# Reshaping an antibody interface with a GntR-family regulator

The target was a GntR-family regulatory protein from Streptomyces, possibly a single domain of it: MGEQTGLPEYQRVMNDLRRQIANDVLPLGESIPSTADLMEEYGVSVTVVRRAVAELKGEGLLRGQPGKAVYVLAKPSDSPSAHTPEYEAIMGEIRALRGEMQSLARRLGQLEDAVGPQ

The starting antibody Fv, numbered sequentially along each chain, was: VH: QVQLVQSGAEVKKPGSSVKVSCKASGYTFTDSSISWVRQAPGQGLEYLGYIGIVLGISNYNEKFKGRVTITADKSTSTAYMELSSLRSEDTAVYYCARVDYSSRYRGSLDVWGQGTMVTVSS VL: DVVMTQSPLSLPVTLGQPASISCRSSQSIERPNRGLLLNWFQQRPGQSPRRLIYKASNRSSGVPDRFSGSGSGTDFTLKISRVEAEDVGVYYCMQDYKYPYTFGQGTKLEIK

Co-folded model of the target and the binder:
């Protein structure tokens, strides 16, 4: 059993931002407040803000753009609220199959090179 | 320096559609969204909707949903508003206006276009 | 939708005198660290609107310091300390707290 330093805070921030997206306080396609502004608004560390934003990105509600802001991508009613264990397992298997196919393709290419042109 | 320049006045018949352009210059277009606001003669300001340029996502005031389409072309730094099934009540000056995301939040609609008069008459 | 109500709707003022325009929102438009999400616009006769004030009290660039904004909760005020001839026009408040953004009805300022 460990102390949950920052865990209730990042969930509180997540839930509040999700509510603001759902209620059109943070409307579709527009930016959310900066990391610094969110730290001040909620009275939390940068780590808490980054964790909350990362979770909302994982839910498909936010998207960051390098060198720019973080933007609202979808409302909670328009995206999965959470990925199911079955979804994660399937996507994991798809990634693994893609890797195996790439490995086999490389090995086939190496074999074809070793045989040489006839 | 920052400037929004709109297309010229239009006279339309009821039932037709109109497409107004809004060309941005003097800033990075993708650091913004473009809102559309209209004003009927002698009346106040009415918000139509916007497009967030980075993601290309549009959102509309429910009053106009189904009749208004807002788009943008990043390559020409131009936003467009199209209003269909025009009625005489749609006679108004249509404005585009910017929300700037390039820095800390400093309010909305800081730069406005010159306005485009759209007259709907039979 | 957040309803914005302005008063007065018509405001005749003597040159050089102060003017005060009120705007009330139907609900709080405050974010803890962003402040009060209220904008004021000026529309001179025949011109596009021009933003004067954002976040209830911050003057936009190029706006004379005779314009000031204040407010708390749901009540907001635009003040002009000494009205000049160029201040003739219609003044609008607008909330950008919650979509769709909404304007007050406008206050027409005229010189007596």
């Amino acid at each position: 059993m460990g102390e949950q330093t920052g865990l209730p805070e990042y969930q509180r921030v997540m839930n509040d931002l999700r509510r603001q997206i759902a209620n059109d306080v943070l409307p579709l396609g527009e930016s959310i407040p900066s990391t610094a502004d969110l730290m001040e608004e909620y009275g939390v560390s940068v780590t808490v803000v980054r964790r909350a934003v990362a979770e909302l990105k994982g839910e498909g509600l936010l998207r960051g753009q390098p060198g720019k802001a973080v933007y609202v991508l979808a409302k909670p009613s328009d995206s999965p609220s959470a990925h199911t264990p079955e979804y994660e397992a399937i996507m994991g298997e798809i990634r693994a199959l893609r890797g195996e196919m790439q490995s086999l393709a490389r090995r086939l290419g190496q074999l074809e090179d070793a045989v040489g042109p006839q | 320096q920052v400037q929004l320049v709109q297309s010229g006045a239009e006279v339309k018949k009821p039932g037709s559609s109109v497409k107004v352009s809004c060309k941005a210059s003097g800033y990075t277009f993708t650091d913004s969204s473009i809102s559309w606001v209209r004003q009927a003669p002698g009346q106040g300001l009415e918000y139509l909707g916007y497009i967030g340029i980075v993601l290309g996502i549009s959102n509309y005031n429910e009053k106009f949903k189904g009749r208004v389409t807002i788009t943008a072309d990043k390559s020409t730094s131009t936003a467009y508003m199209e209003l269909s099934s025009l009625r005489s009540e749609d006679t108004a000056v249509y404005y585009c206006a910017r929300v700037d995301y390039s820095s800390r939040y400093r309010g909305s609609l800081d730069v406005w276009g010159q306005g485009t008069m759209v007259t709907v008459s039979s | 939708d957040v309803v914005m109500t302005q008063s007065p709707l018509s405001l005749p003022v003597t040159l050089g005198q102060p003017a005060s325009i009120s705007c009330r929102s139907s609900q709080s438009i405050e974010r803890p660290n962003r402040g009060l999400l209220l904008n004021w616009f000026q529309q001179r006769p025949g011109q596009s609107p021009r933003r004067l004030i954002y976040k209830a009290s911050n003057r936009s660039s190029g706006v004379p310091d005779r314009f000031s904004g204040s407010g708390s909760g749901t009540d907001f005020t635009l003040k002009i300390s000494r009205v000049e001839a160029e201040d003739v026009g219609v003044y609008y408040c607008m909330q950008d707290y919650k979509y769709p953004y909404t304007f007050g009805q406008g206050t027409k300022l005229e010189i007596k």

All structures and outcomes here were predicted rather than measured, and real binding may differ.

## Heavy-chain CDR1 and light-chain CDR3

The first step put tyrosine in place of heavy-chain Asp31, which seemed to leave predicted affinity lower than in the starting template. Aspartate had formed a salt bridge with the target's Lys68, whereas tyrosine merely rested against it. The ring was probably a poor exchange for a complementary charge.

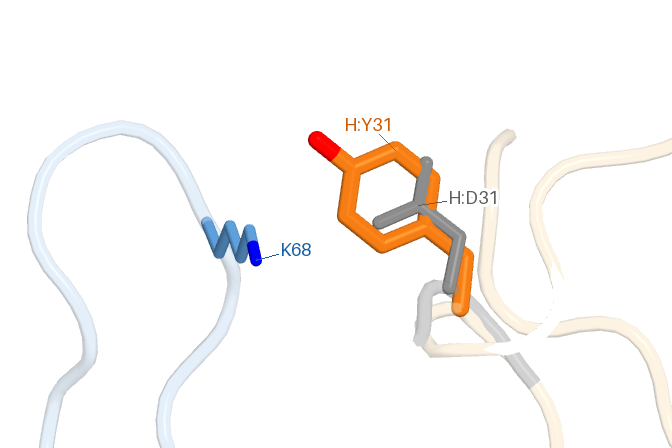
Tyrosine (orange) in place of heavy-chain Asp31 (gray), with the target's Lys68 (blue). The close-ups each come from a single predicted structure, whose polar contacts are dashed; the discussion ignores those that don't recur across predictions.

With glycine in place of light-chain Lys98, modelled affinity decreased relative to the template. Lysine had leaned on the target's Asp24, while glycine only grazed Asp24 and Val25. Light-chain Arg34 gained a hydrogen bond to target Gln20, but light-chain Arg31 came near target Arg19. That repulsion, or a looser loop, may have contributed.

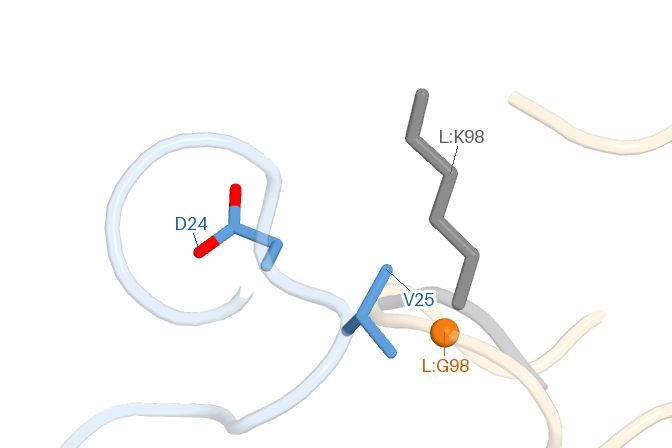
Glycine in place of light-chain Lys98 near target Asp24 and Val25, with the old binder overlaid on the new pose.

## Heavy-chain CDR2 and light-chain CDR1

For the variant with tyrosine in place of heavy-chain Gly52, predicted binding deteriorated sharply. Glycine had just brushed the target's Gly29, and the variant could not be placed reliably on the target. A large ring may have been hard to accommodate so near the target's backbone.

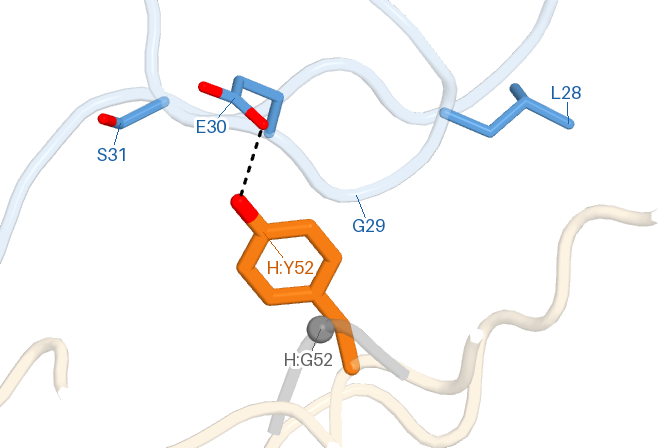
Tyrosine in place of heavy-chain Gly52, with target residues Leu28 to Ser31.

Aspartate in place of light-chain Arg34 appeared to leave computed affinity about where it was, and the template kept arginine. Arginine had scarcely reached the target's Pro33, and aspartate found no lasting partner, so the position seemed to contribute little in this template. Elsewhere, heavy-chain Ser33 replaced light-chain Tyr101 in hydrogen bonding to target Glu30, and heavy-chain Arg104 lost its salt bridge to target Asp37.

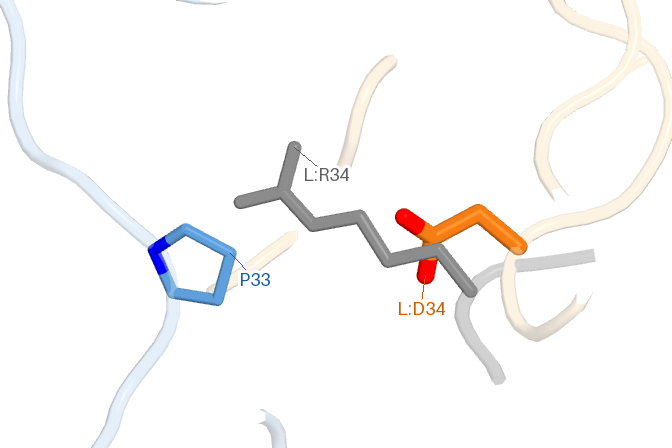
Aspartate in place of light-chain Arg34, with target Pro33.

With tyrosine in place of light-chain Arg31, predicted affinity increased, and the variant became the template. Arginine had skimmed the target's Gln20, Val25, Leu26 and Pro33. Tyrosine settled against Gln20 and Val25 and hydrogen bonded to Gln20, suggesting that a ring with a polar tip suited this partly hydrophobic patch. Light-chain Arg34 also bonded to Gln20, and heavy-chain Ser33 and Arg106 engaged target Glu30, although light-chain Tyr97 left Val25.

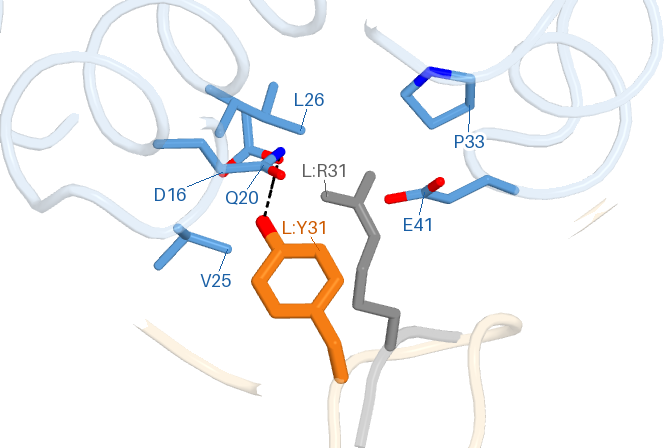
Tyrosine in place of light-chain Arg31, with target residues including Gln20, Val25, Leu26 and Pro33.

## Loops across both chains

The next step combined three light-chain substitutions: glycine in place of Arg34, aspartate in place of Ser60 and phenylalanine in place of Tyr99. Binding was expected to deteriorate. Glycine gave up arginine's contacts with the target's Gln20, Pro33 and Glu41. Position 60 had no stable contact either way, and phenylalanine preserved both the backbone hydrogen bond to target Asp24 and the packing against Asp24 and Pro27. This step alone could not assign the cause.

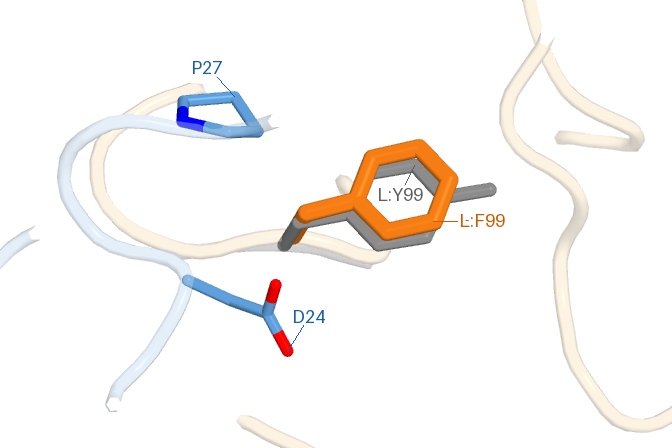
Phenylalanine in place of light-chain Tyr99, with target Asp24 and Pro27.

Threonine in place of heavy-chain Leu55 seemed to leave modelled affinity roughly unchanged, so leucine stayed. Leucine had lain against the target's Tyr71 and Leu73. Threonine kept Tyr71 and met target Gly29, hydrogen bonding to its backbone, which plausibly offset the lost hydrophobic contact.

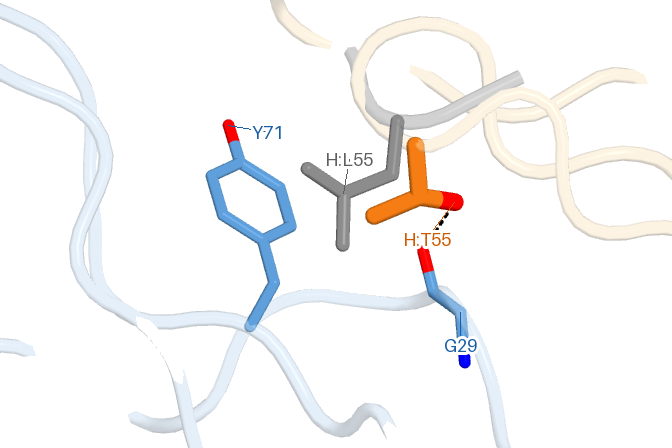
Threonine in place of heavy-chain Leu55 near target Gly29 and Tyr71, with the old binder overlaid on the new pose.

With glycine in place of light-chain Arg34 as the sole substitution, predicted affinity decreased steeply. The hydrogen bond to target Gln20, packing against Pro33 and salt bridge with Glu41 all vanished, and light-chain Tyr31 lost its packing against Gln20. Arginine, replaceable earlier, had apparently become important once Tyr31 arrived. The contacts did not explain why the triple variant suffered less.

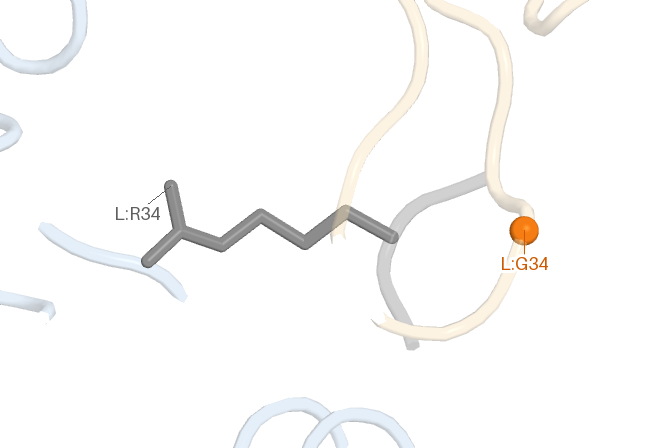
Glycine in place of light-chain Arg34, with the old binder overlaid on the new pose and no target residue near enough to draw.

For the variant with proline in place of heavy-chain Ile57, histidine in place of heavy-chain Arg104 and lysine in place of light-chain Asn33, computed binding deteriorated greatly. On the target, isoleucine had covered Leu28, Gly29 and Leu73, arginine had paired with Asp37 and Glu40, and asparagine had bonded to the backbone of Glu41. No trustworthy complex emerged, so the damage could not be traced to any one substitution.

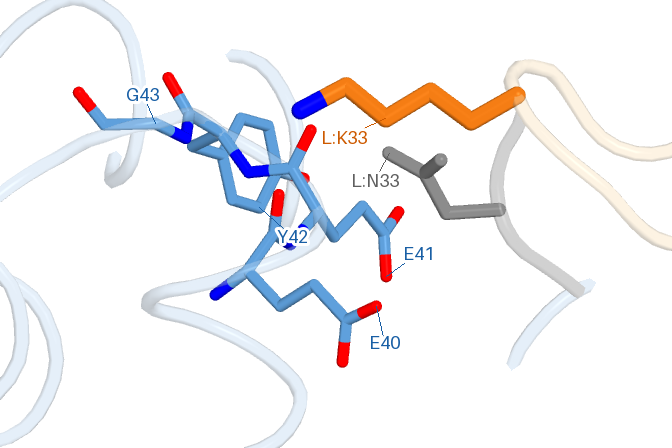
Lysine in place of light-chain Asn33 near target residues Glu40 to Gly43, with the variant overlaid on the earlier pose.

Histidine in place of light-chain Lys98 appeared to leave predicted affinity lower. In this template lysine had rested on the target's Val25, while histidine instead hydrogen bonded to the backbone of target Asn23. The ring perhaps fitted less well than a long, flexible side chain.

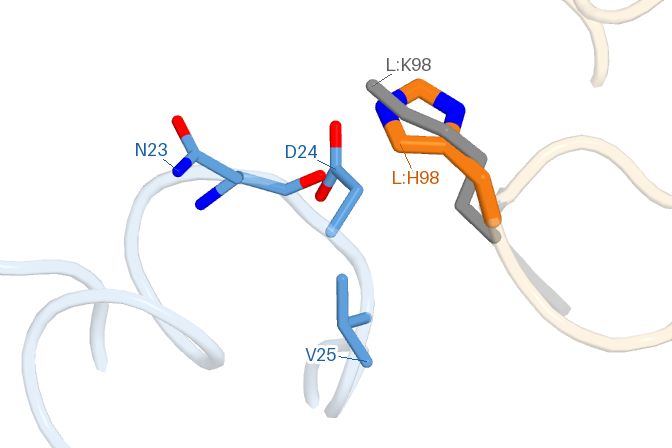
Histidine in place of light-chain Lys98, with target Asn23, Asp24 and Val25.

## The target's Gly29 loop and its surroundings

Three heavy-chain substitutions followed: asparagine in place of Gly52, phenylalanine in place of Tyr105 and lysine in place of Ser108. Modelled affinity increased, and all three entered the template. Asparagine fitted against the target's Gly29 and bonded to its backbone, where glycine had hardly reached. Lysine formed a salt bridge with target Glu30, whereas serine had lacked a steady partner, as position 105 did before and after. Either new interaction could have helped, but neither was tested alone. Among other shifts, heavy-chain Asn59 gained a hydrogen bond to the backbone of target Leu28, and heavy-chain Thr30 lost one to target Lys68.

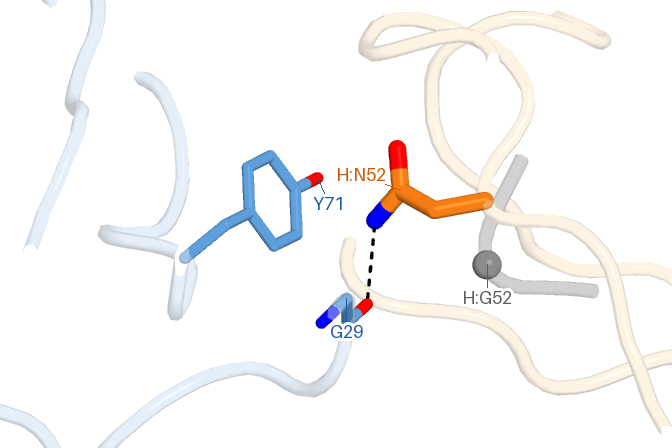
Asparagine in place of heavy-chain Gly52, with target Gly29 and Tyr71.

With valine in place of light-chain Asn33, binding was predicted to improve, and valine joined the template. Asparagine had touched the target's Glu41 and bonded to the backbone of Glu40. Valine nestled among Pro33, Asp37, Glu40 and Glu41, and light-chain Tyr31 and Pro32 gained packing too. Even acidic residues offer nonpolar carbon surface, and the closer fit probably outweighed the lost polar contacts, including the salt bridge from light-chain Arg34 to target Glu41.

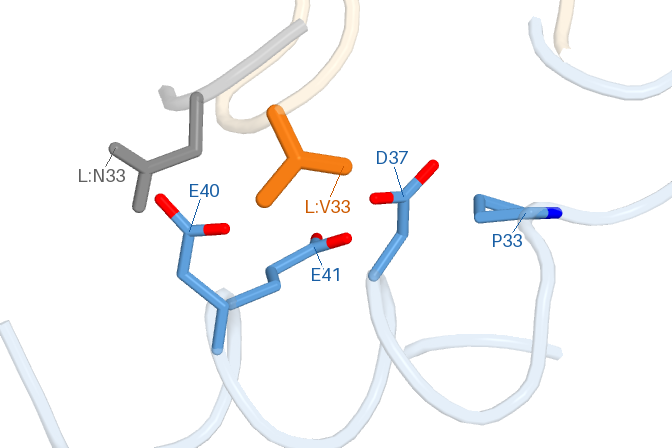
Valine in place of light-chain Asn33 near target Pro33, Asp37, Glu40 and Glu41, with the old binder overlaid on the new pose.

Tyrosine in place of heavy-chain Asn52 seemed to leave computed affinity far lower. Both residues contacted the target's Gly29 and Tyr71, but tyrosine lacked the backbone hydrogen bond. Heavy-chain Leu55 also lost its packing against target Arg63, as did heavy-chain Tyr101 against target Ser31 and Tyr71, suggesting that the bulky ring displaced its neighbours.

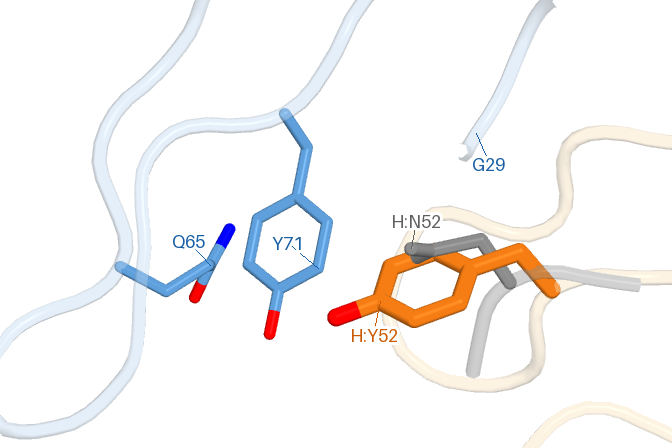
Tyrosine in place of heavy-chain Asn52, with target Gly29, Gln65 and Tyr71.

With glutamine in place of light-chain Lys98, predicted affinity was roughly maintained, and lysine stayed. Lysine by now only skimmed the target's Asn23, Asp24 and Val25, while glutamine lay against Asp24 and bonded to the backbone of Asn23. Histidine had also made that bond, so a flexible shape may have mattered more.

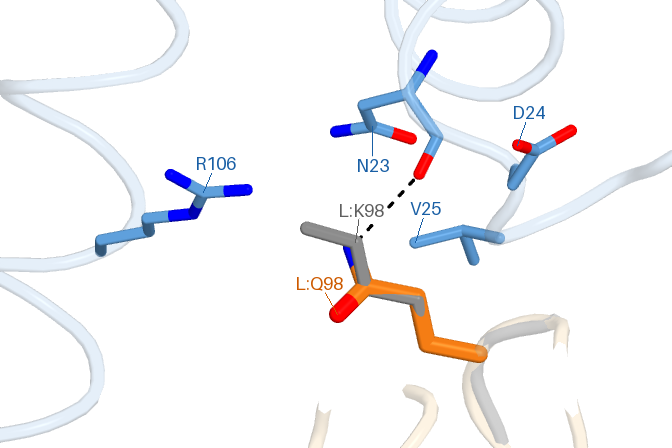
Glutamine in place of light-chain Lys98 near target Asn23, Asp24 and Val25, with the old binder overlaid on the new pose.

## The whole interface

The best design carried light-chain Tyr31 and Val33 with heavy-chain Asn52, Phe105 and Lys108, and was predicted to bind far better than the starting antibody: VH: QVQLVQSGAEVKKPGSSVKVSCKASGYTFTDSSISWVRQAPGQGLEYLGYINIVLGISNYNEKFKGRVTITADKSTSTAYMELSSLRSEDTAVYYCARVDYSSRFRGKLDVWGQGTMVTVSS VL: DVVMTQSPLSLPVTLGQPASISCRSSQSIEYPVRGLLLNWFQQRPGQSPRRLIYKASNRSSGVPDRFSGSGSGTDFTLKISRVEAEDVGVYYCMQDYKYPYTFGQGTKLEIK

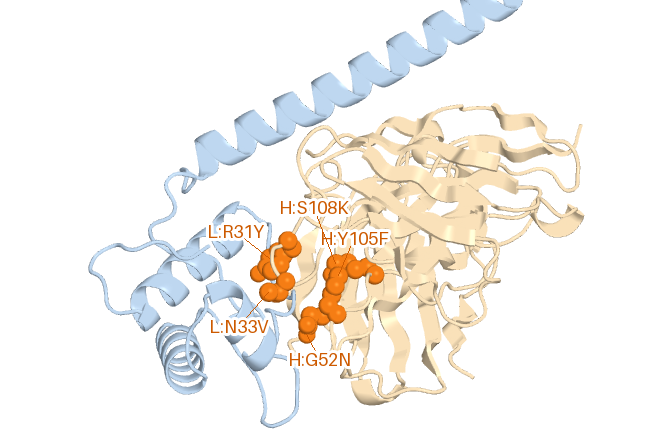
The final complex, with the target pale blue, the binder pale orange and the substituted side chains as orange spheres.

In the light chain, the predictions favored an aromatic hydrogen bond donor at 31 facing target Gln20 and Val25, and a small hydrophobic residue at 33 against the target's acidic helix. Alongside Tyr31 they favored keeping Arg34, which ended up paired with target Glu30 and bonded to the backbone of target Ser31 and Ile32. Light-chain Tyr97 and Tyr99 covered the target's Asp24, Val25 and Pro27.

In the heavy chain, the favored design matched charges, with Asp31, Arg104 and Lys108 meeting the target's Lys68, Asp37 and Glu30 respectively. Heavy-chain Tyr50 and the compact, polar Asn52 bonded to the target's backbone, while heavy-chain Val54, Leu55, Ile57 and Tyr101 gave hydrophobic cover to target Leu28, Tyr71 and Leu73.

The predictions argued against a bulky ring at heavy-chain 52, trading the charge at heavy-chain 31 for tyrosine, glycine at light-chain 34 once Tyr31 was present, and glycine or histidine at light-chain 98.